Designing a minibinder against a sulfurtransferase

The target, a sulfurtransferase from Candidatus Portiera aleyrodidarum: MKNKKKIILINKKYIELDSEGYLKYVNDWNPYVGHELAYKEGRKLLSSHWEIILLLRKFYYKYKISPTMIPLINEIKQINYKKGNSIYLLKLFTSKTLESPARIAARIAGLPKPKYCI

The starting binder, 91 residues long: DLEAELGQKVDEYGPNVPPEARRTYLDDAEVALEFIEEGEATDDQLKYMAVQQNNLALDLEESGLATPAEVRRFRDVARAAIRVLERRRAA

The predicted pose of the binder on its target:
């Protein structure tokens, strides 16, 4: 079976995505790539989305993994305890395919797919 | 049937719960239940909560990391989401 490659053009650079829409090379990411990834899914990024996206990238560079929902919730609690819950994340990153908010946010942040849905 | 459809989604996703996450999941379940009871959740959000809470219940029960009462709590939240979905289908 052939793997489908997705390529997007941003600032005259071709950016490679895997078949699930995740950025193939983490270091290709910048805020313009983030906007394009969200746009292709029909998502408008507000300041609250950017807070989560940037938190995720900071987490990744520190720990070299994309967090699943619980580690992400715990990181958010350290910044704003009331925002550290799955409902806050679900409101920001809802999916028709039952995909976890952590997976959606990681994809937009150009990070590897978190291992679990939960 | 809605429960059967959601059951298929649970099998497809297969949950894994880190052992130390139990307290955070319990606290989060209460936030989810409050959201369901407010009536503001979309159908997609309700479906997500039902699957996620049911997966937690199955994983924690199998691993023994939660008491039966705690496992029942996750199931109750999933059922609450399902009941709202069923009312919307009947309306």
């Amino acid at each position: 079976m052939k793997n489908k490659k997705k390529i997007i053009l941003i600032n005259k650079k071709y950016i490679e995505l895997d078949s699930e829409g995740y950025l193939k090379y983490v270091n290709d990411w910048n805020p313009y790539v983030g906007h394009e990834l969200a746009y292709k899914e029909g998502r408008k990024l507000l300041s609250s989305h950017w807070e989560i996206i940037l938190l995720l990238r900071k987490f990744y560079y520190k720990y070299k993994i994309s967090p699943t929902m619980i580690p992400l919730i715990n990181e958010i609690k350290q910044i704003n305890y009331k925002k550290g819950n799955s409902i806050y994340l679900l409101k920001l990153f809802t999916s028709k395919t039952l995909e976890s908010p952590a997976r959606i946010a990681a994809r937009i942040a150009g990070l590897p797919k978190p291992k679990y849905c939960i | 049937d809605l429960e059967a459809e959601l059951g298929q989604k649970v099998d497809e996703y297969g949950p894994n719960v880190p052992p130390e996450a139990r307290r955070t999941y319990l606290d989060d379940a209460e936030v989810a239940l409050e959201f369901i009871e407010e009536g503001e959740a979309t159908d997609d959000q309700l479906k997500y909560m039902a699957v996620q809470q049911n997966n937690l219940a199955l994983d924690l029960e199998e691993s023994g990391l939660a008491t039966p009462a705690e496992v029942r709590r996750f199931r109750d939240v999933a059922r609450a989401a399902i009941r709202v979905l069923e009312r919307r289908r009947a309306a």

The site centres on a target helix bearing Ser86, Ile87, Leu90 and Lys91, and on the following loop, which includes Thr94, Lys96 and Leu98. Ile70 and the target's tail, Tyr116 to Ile118, extend the surface. The binder engages it mainly through its second and third helices.

All structures and binding effects here come from a structure prediction model, and none from a laboratory measurement. Each round makes swaps in the incumbent, the best binder so far.

Round 1. Problem: Binder Asp28 hydrogen-bonds to the backbone and side chain of target Ser86, while Met49 rests on target Ile87. What follows from swapping Asp28 to Ile and Met49 to Gln? Solution: The pair is predicted to be severely damaging. No reliable complex emerges. Isoleucine's side chain cannot accept hydrogen bonds, so losing the Ser86 anchor is a plausible cause, though the swaps are not separated.

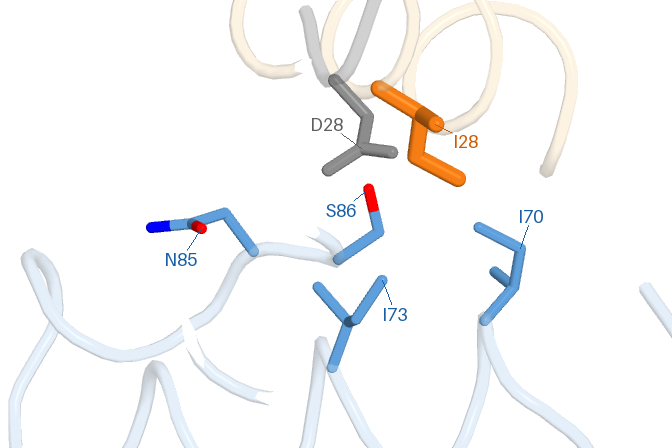
Asp28 to Ile, with the variant laid onto the earlier pose, showing the old side chain in gray, the new in orange and target Ile70, Ile73, Asn85 and Ser86 in blue. In every panel, a dashed line is a polar contact in that particular model; the text follows the consensus of the predictions, so the two can differ.

Round 2. Problem: In the binder's third helix, Gln45 touches target Leu90 and Asn55 has no regular partner. How do Gln45 to Tyr and Asn55 to Val fare? Solution: They are predicted to be very damaging. The binder cannot be placed with confidence, perhaps because a rigid ring fits poorly beside Leu90.

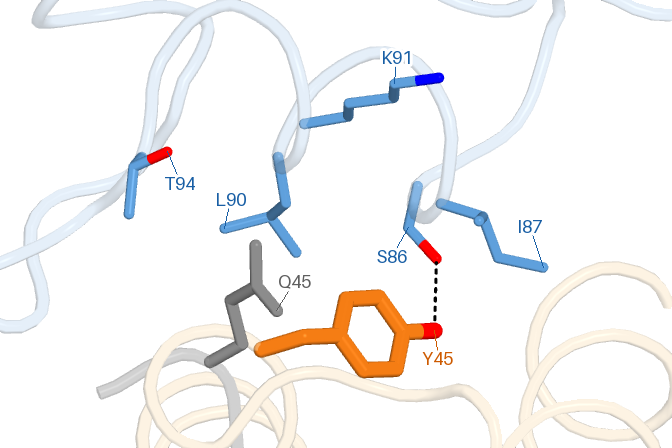
Gln45 to Tyr, near target Ile87, Leu90, Lys91 and Thr94.

Round 3. Problem: Neither Glu5, in the binder's first helix, nor Glu12, in the following loop, keeps in touch with the target. What about Glu5 to Leu with Glu12 to Arg? Solution: This is predicted to be advantageous, and both swaps enter the incumbent. Leu5 meets target Leu98, Arg12 lies against target Tyr116, and binder Gln45 now reaches target Thr94. Covering more nonpolar and aromatic surface probably helps, although neither swap can be credited alone.

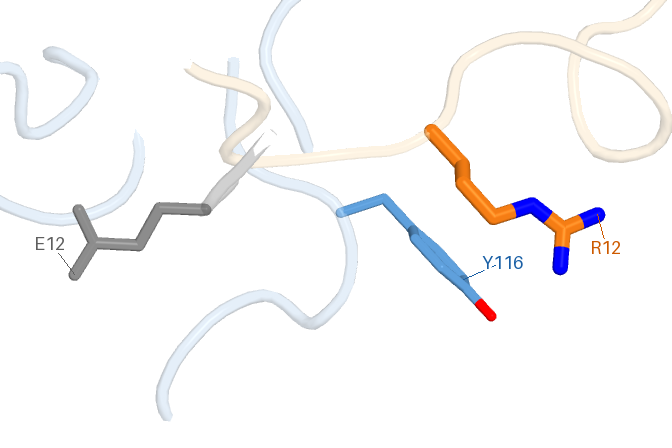
Glu12 to Arg beside target Tyr116, with the old binder laid onto the new pose.

Round 4. Problem: Binder Gln45 touches target Leu90 and hydrogen-bonds to Thr94, while binder Tyr48 spans target Leu90, Leu98, Ser100 and Pro101. What do Gln45 to Ser and Tyr48 to Ile do? Solution: The predicted effect is damaging. Ser45 keeps only Leu90, and Ile48 only Leu90 and Leu98. Serine seems too short to reach Thr94, which may explain part of the cost.

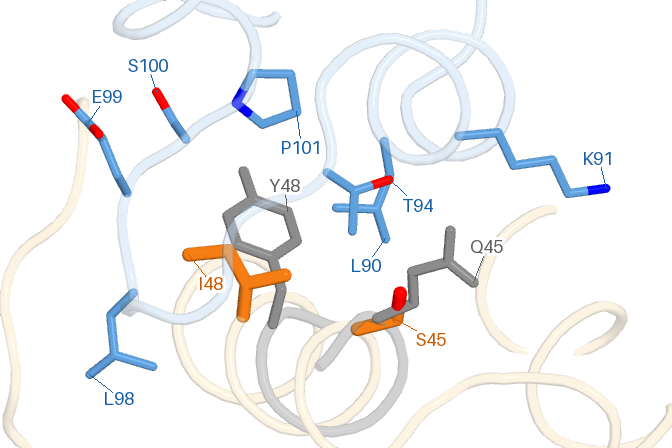
Tyr48 to Ile and Gln45 to Ser, with target Leu90, Thr94, Leu98 and Pro101.

Round 5. Problem: Along the binder's third helix, Asp44 forms a salt bridge with target Lys96, Gln45 bonds to target Thr94, and Met49 covers target Ile87 and Leu90. What comes of Asp44 to Glu, Gln45 to Met and Met49 to Ile? Solution: The trio is predicted to be tolerated, and the incumbent stays. The salt bridge and Thr94 bond disappear, but Met45 lies along target Leu90 and Lys91, and Ile49 keeps methionine's partners. Nonpolar packing may offset the polar losses.

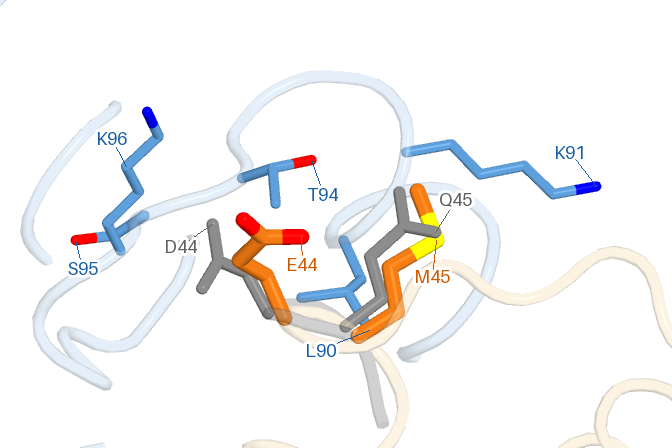
Gln45 to Met and Asp44 to Glu, with target Leu90, Lys91, Thr94 and Lys96.

Round 6. Problem: With binder Asp44 again paired to target Lys96, and Met49 on target Ile87 and Leu90, how do Asp44 to Glu and Met49 to Gln compare? Solution: They are predicted to be tolerated, without displacing the incumbent. Glu44 touches Lys96 without a salt bridge, while Gln49 keeps both nonpolar partners and hydrogen-bonds to target Ser86. Since glutamine is acceptable here, suspicion for round 1 falls on Ile28.

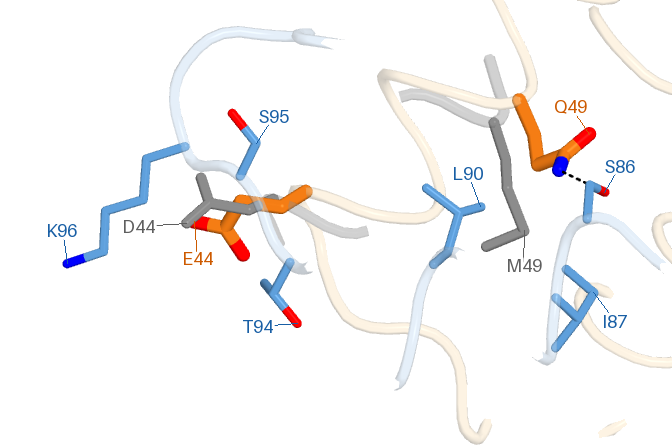
Met49 to Gln and Asp44 to Glu, with target Ser86, Ile87, Leu90 and Lys96.

Round 7. Problem: Binder Val10 has no lasting contact, Phe35 leans on target Ile87 and Lys91, and Met49 on target Ile87 and Leu90. What happens with Val10 to Phe, Phe35 to Tyr and Met49 to Trp? Solution: Together they are predicted to be damaging. Phe10 finds no partner and Tyr35 loses Lys91. Trp49 adds a bond to target Ser86, but binder Gln45 leaves target Thr94, suggesting that added bulk disturbs the neighbours.

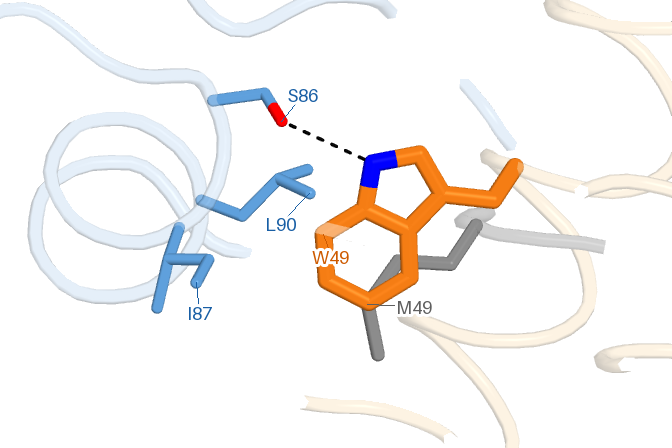
Met49 to Trp, facing target Ser86, Ile87 and Leu90.

Round 8. Problem: Binder Arg12 lies against target Tyr116, and Lys47 grazes target Leu98. Where do Arg12 to Val and Lys47 to Asp lead? Solution: The change is predicted to be damaging. The binder shifts, leaving Val12 just brushing target Phe59 and Ile65, and the polar links to target Lys96 and Thr94 break. Arg12 may help set the pose, though the charge reversal at 47 could also matter.

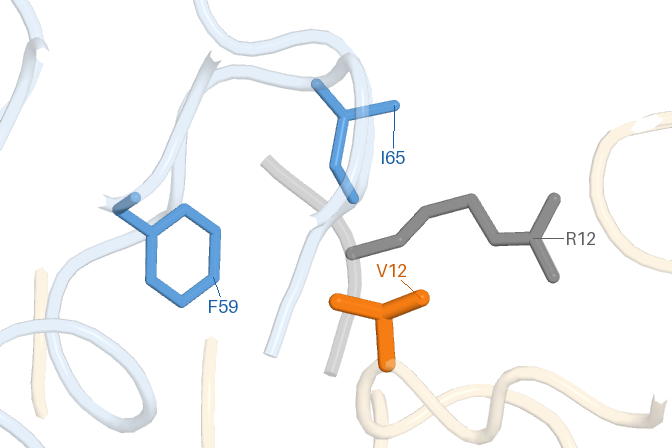
Arg12 to Val near target Phe59 and Ile65, with the old binder laid onto the new pose.

Round 9. Problem: In the binder's second helix, Asp27 skims target Lys77 and Tyr81, and Ala32 touches target Ile87. What of Asp27 to Glu and Ala32 to Phe? Solution: A damaging result is predicted. Glu27 stays marginal, and Phe32 reaches target Ser86 as well as Ile87, but binder Met49 loses Ile87. The ring may be displacing an existing contact.

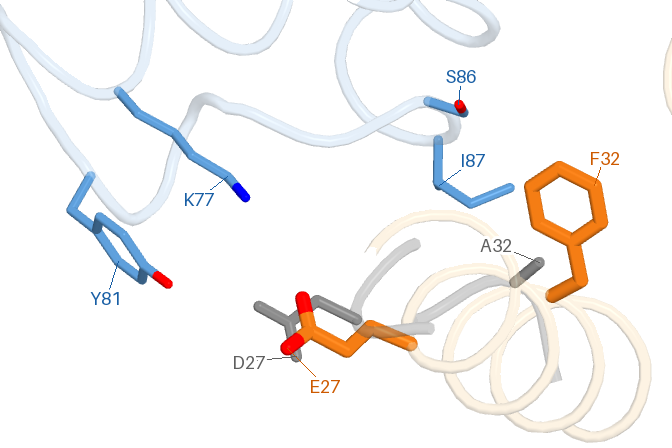
Ala32 to Phe and Asp27 to Glu, with target Lys77, Tyr81, Ser86 and Ile87.

Round 10. Problem: Binder Tyr48 sits among target Leu90, Leu98, Ser100 and Pro101, while Asn55 remains unengaged. How do Tyr48 to Phe and Asn55 to Ser turn out? Solution: These swaps are predicted to be damaging. Phe48 keeps every partner and adds target Glu99, and Ser55 stays unengaged, so the contacts do not explain the result.

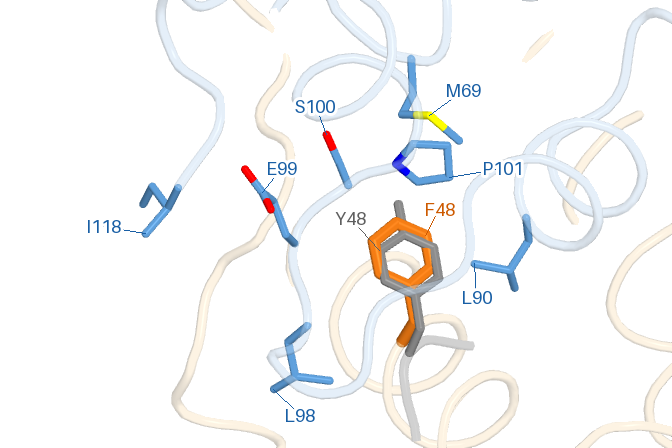
Tyr48 to Phe, among target Leu90, Leu98, Glu99, Ser100 and Pro101.

Round 11. Problem: Binder Leu5 touches target Leu98, and Met49 covers target Ile87 and Leu90. What results from Leu5 to Tyr and Met49 to Arg? Solution: The combination is predicted to be severely damaging. There is no dependable pose to inspect, but burying a charge against two nonpolar side chains is a likely penalty.

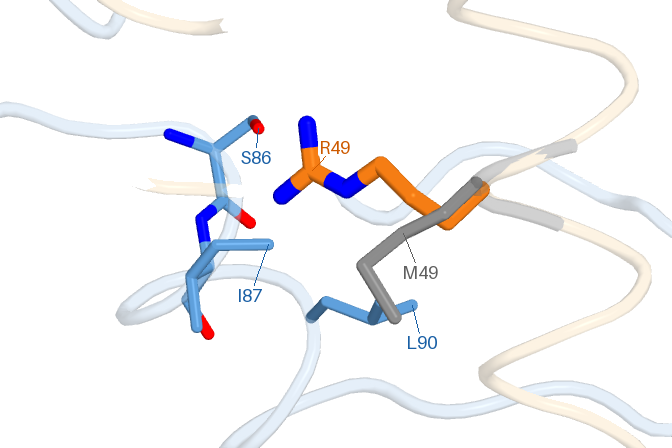
Met49 to Arg, with the variant laid onto the earlier pose beside target Ser86, Ile87 and Leu90.

Round 12. Problem: Binder Gln45 and Tyr48 share target Leu90 and reach along the target's loop from Thr94 to Ser100. What about Gln45 to Ala with Tyr48 to Thr? Solution: The predicted outcome is strongly damaging. Both new residues touch only Leu90, and the binder moves. Releasing the loop at both positions together probably loosens the third helix's hold.

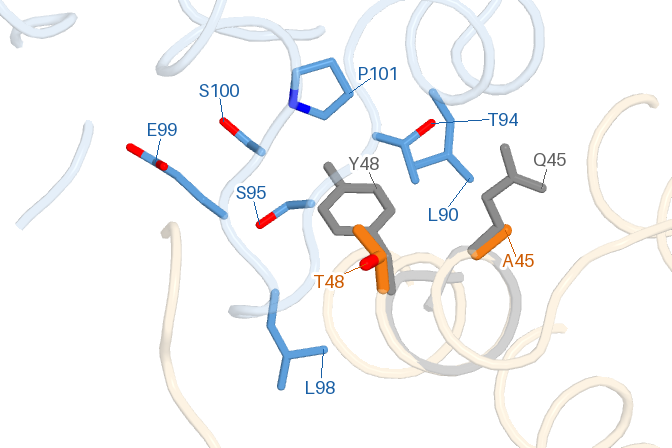
Tyr48 to Thr and Gln45 to Ala, with target Leu90, Thr94, Leu98 and Pro101.

Round 13. Problem: Binder Asp28 bonds to target Ser86, and Tyr48 spans target Leu90, Leu98, Ser100 and Pro101. What do Asp28 to Glu and Tyr48 to Val bring? Solution: They are predicted to be advantageous and pass into the incumbent. Glu28 preserves the Ser86 bonds and reaches target Ile73, while binder Asp11 engages target Thr68 and Met69. Val48 retains only Leu90, so glutamate's longer reach or the new loop contacts seem likelier sources of the gain, though nothing isolates them.

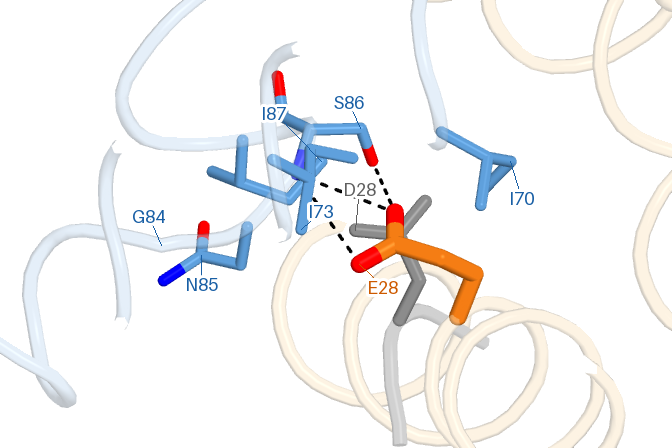
Asp28 to Glu, near target Ile73, Asn85 and Ser86.

Round 14. Problem: Binder Tyr13 now touches target Pro71, Gln45 bonds to target Thr94, and Gln52 grazes target Met69. How do Tyr13 to Leu, Gln45 to Glu and Gln52 to Asp fare? Solution: This set is predicted to be highly damaging. Leu13 moves to target Cys117, Glu45 loses Thr94, Asp52 has no regular partner, and binder Gln8 and Val10 leave target Leu98. A negative charge against target Leu90 may compound these losses.

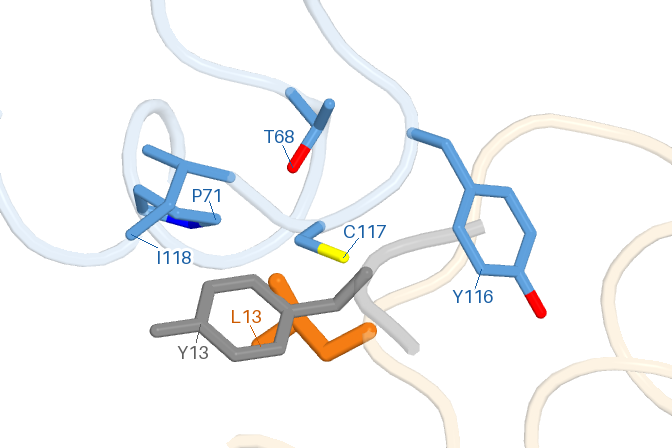
Tyr13 to Leu, with target Thr68, Pro71, Tyr116 and Cys117.

Round 15. Problem: Binder Met49 covers target Ile87 and Leu90, and Leu56, further along the third helix, touches target Ile70. What follows from Met49 to Ile and Leu56 to Arg? Solution: The pair is predicted to be tolerated, leaving the incumbent in place. Ile49 keeps the same partners, and Arg56 hydrogen-bonds to the backbone of target Ile118. Binder Asp11 trades target Thr68 and Met69 for a salt bridge with target Arg103, so gains and losses may cancel.

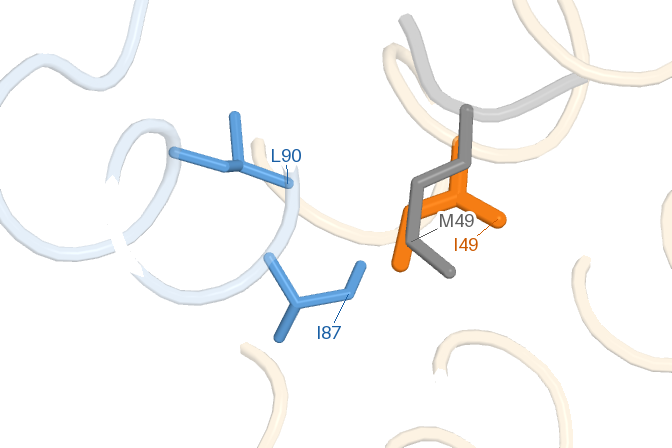
Met49 to Ile, against target Ile87 and Leu90.

Round 16. Problem: Binder Tyr25 rests on target Ile70, Phe35 on target Ile87 and Lys91, and Val48 on target Leu90. What happens with Tyr25 to Phe, Phe35 to Met and Val48 to Arg? Solution: Their predicted effect is severely damaging. No trustworthy complex forms. A charge against Leu90 is one suspect, but the altered second helix could share the blame.

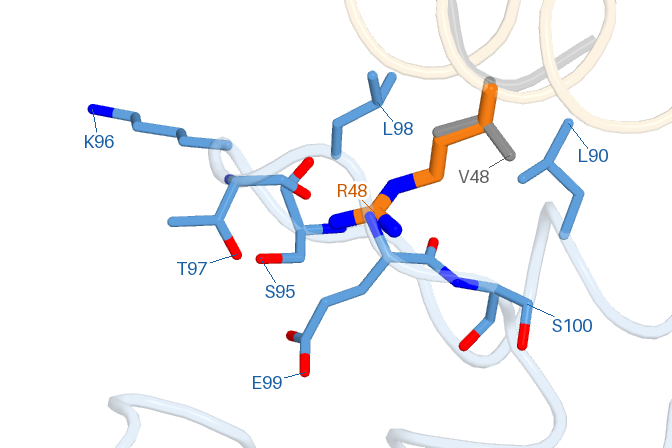
Val48 to Arg, with the variant laid onto the earlier pose near target Leu90, Lys96 and Leu98.

Round 17. Problem: Binder Glu28 bonds to target Ser86, Gln45 bonds to target Thr94, and Val48 touches target Leu90. What comes of Glu28 to Asp, Gln45 to Tyr and Val48 to Trp? Solution: The trio is predicted to be very damaging. The binder's placement is uncertain, as in round 2. Tyr45 is common to both rounds, which implicates it without proving the case.

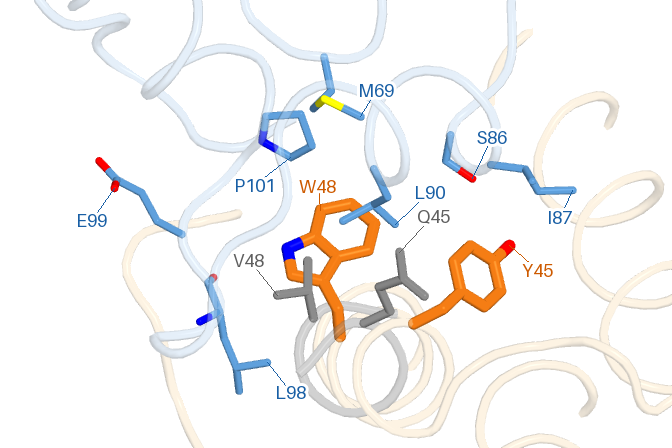
Val48 to Trp and Gln45 to Tyr, with target Ile87, Leu90, Leu98 and Pro101.

Round 18. Problem: Binder Val48 touches target Leu90, Met49 covers target Ile87 and Leu90, and Leu56 meets target Ile70. What comes of Val48 to Trp, Met49 to Ile and Leu56 to Arg? Solution: The set is predicted to be advantageous and becomes the incumbent. Trp48 spreads across target Leu90, Leu98 through Pro101, Cys117 and Ile118. Ile49 keeps its partners, and Arg56 bonds to target Ser86 and the Ile118 backbone. The variant differs from round 15 only by Trp48, which therefore earns the credit in this setting, probably because its broad ring bridges the target's helix, loop and tail.

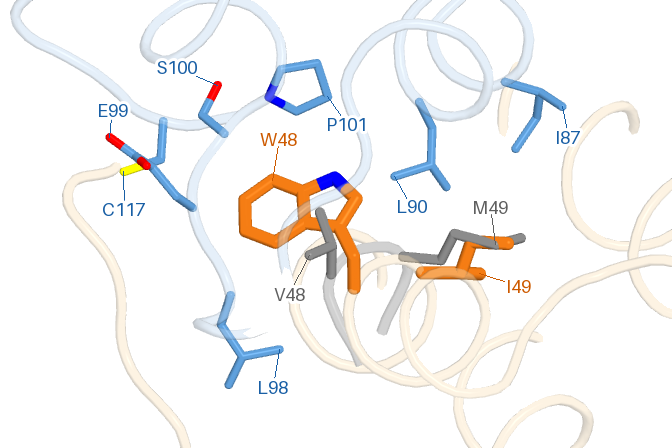
Val48 to Trp and Met49 to Ile, with target Ile87, Leu90, Leu98, Pro101 and Cys117.

The round 18 design is the best overall and is predicted to be far better than the start. It carries Glu5 to Leu, Glu12 to Arg, Asp28 to Glu, Tyr48 to Trp, Met49 to Ile and Leu56 to Arg.

Its sequence: DLEALLGQKVDRYGPNVPPEARRTYLDEAEVALEFIEEGEATDDQLKWIAVQQNNRALDLEESGLATPAEVRRFRDVARAAIRVLERRRAA

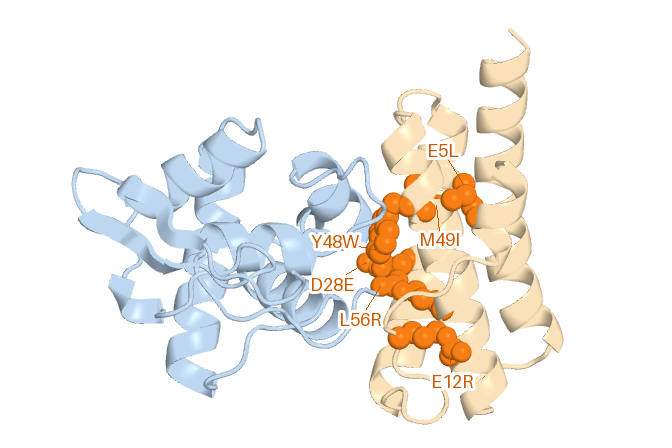
The whole final complex, with the target pale blue, the binder pale orange and side chains that differ from the start as orange spheres.

What does this target want from a binder? The predictions favor a nonpolar centre over target Ile87, Leu90 and Leu98, supplied by binder Leu5, Val31, Phe35, Trp48 and a medium-sized, uncharged residue at 49. Tryptophan does best at 48, but size alone is no guide there, since valine appears in an improved design and phenylalanine in a poorer one.

Around that centre they favor polar anchors: an acidic side chain at binder position 28 for target Ser86, and glutamine at 45 for target Thr94, with methionine an acceptable alternative. Binder Arg12 and Arg56 engage the target's tail, although Arg56 shows no separate benefit.

The predictions disfavor a nonpolar residue at binder position 28, arginine at 48 or 49, bulky rings at 32, 45 or 49, and a small or acidic residue at 45. Each of these warnings comes from swaps made in combination, so each remains an inference.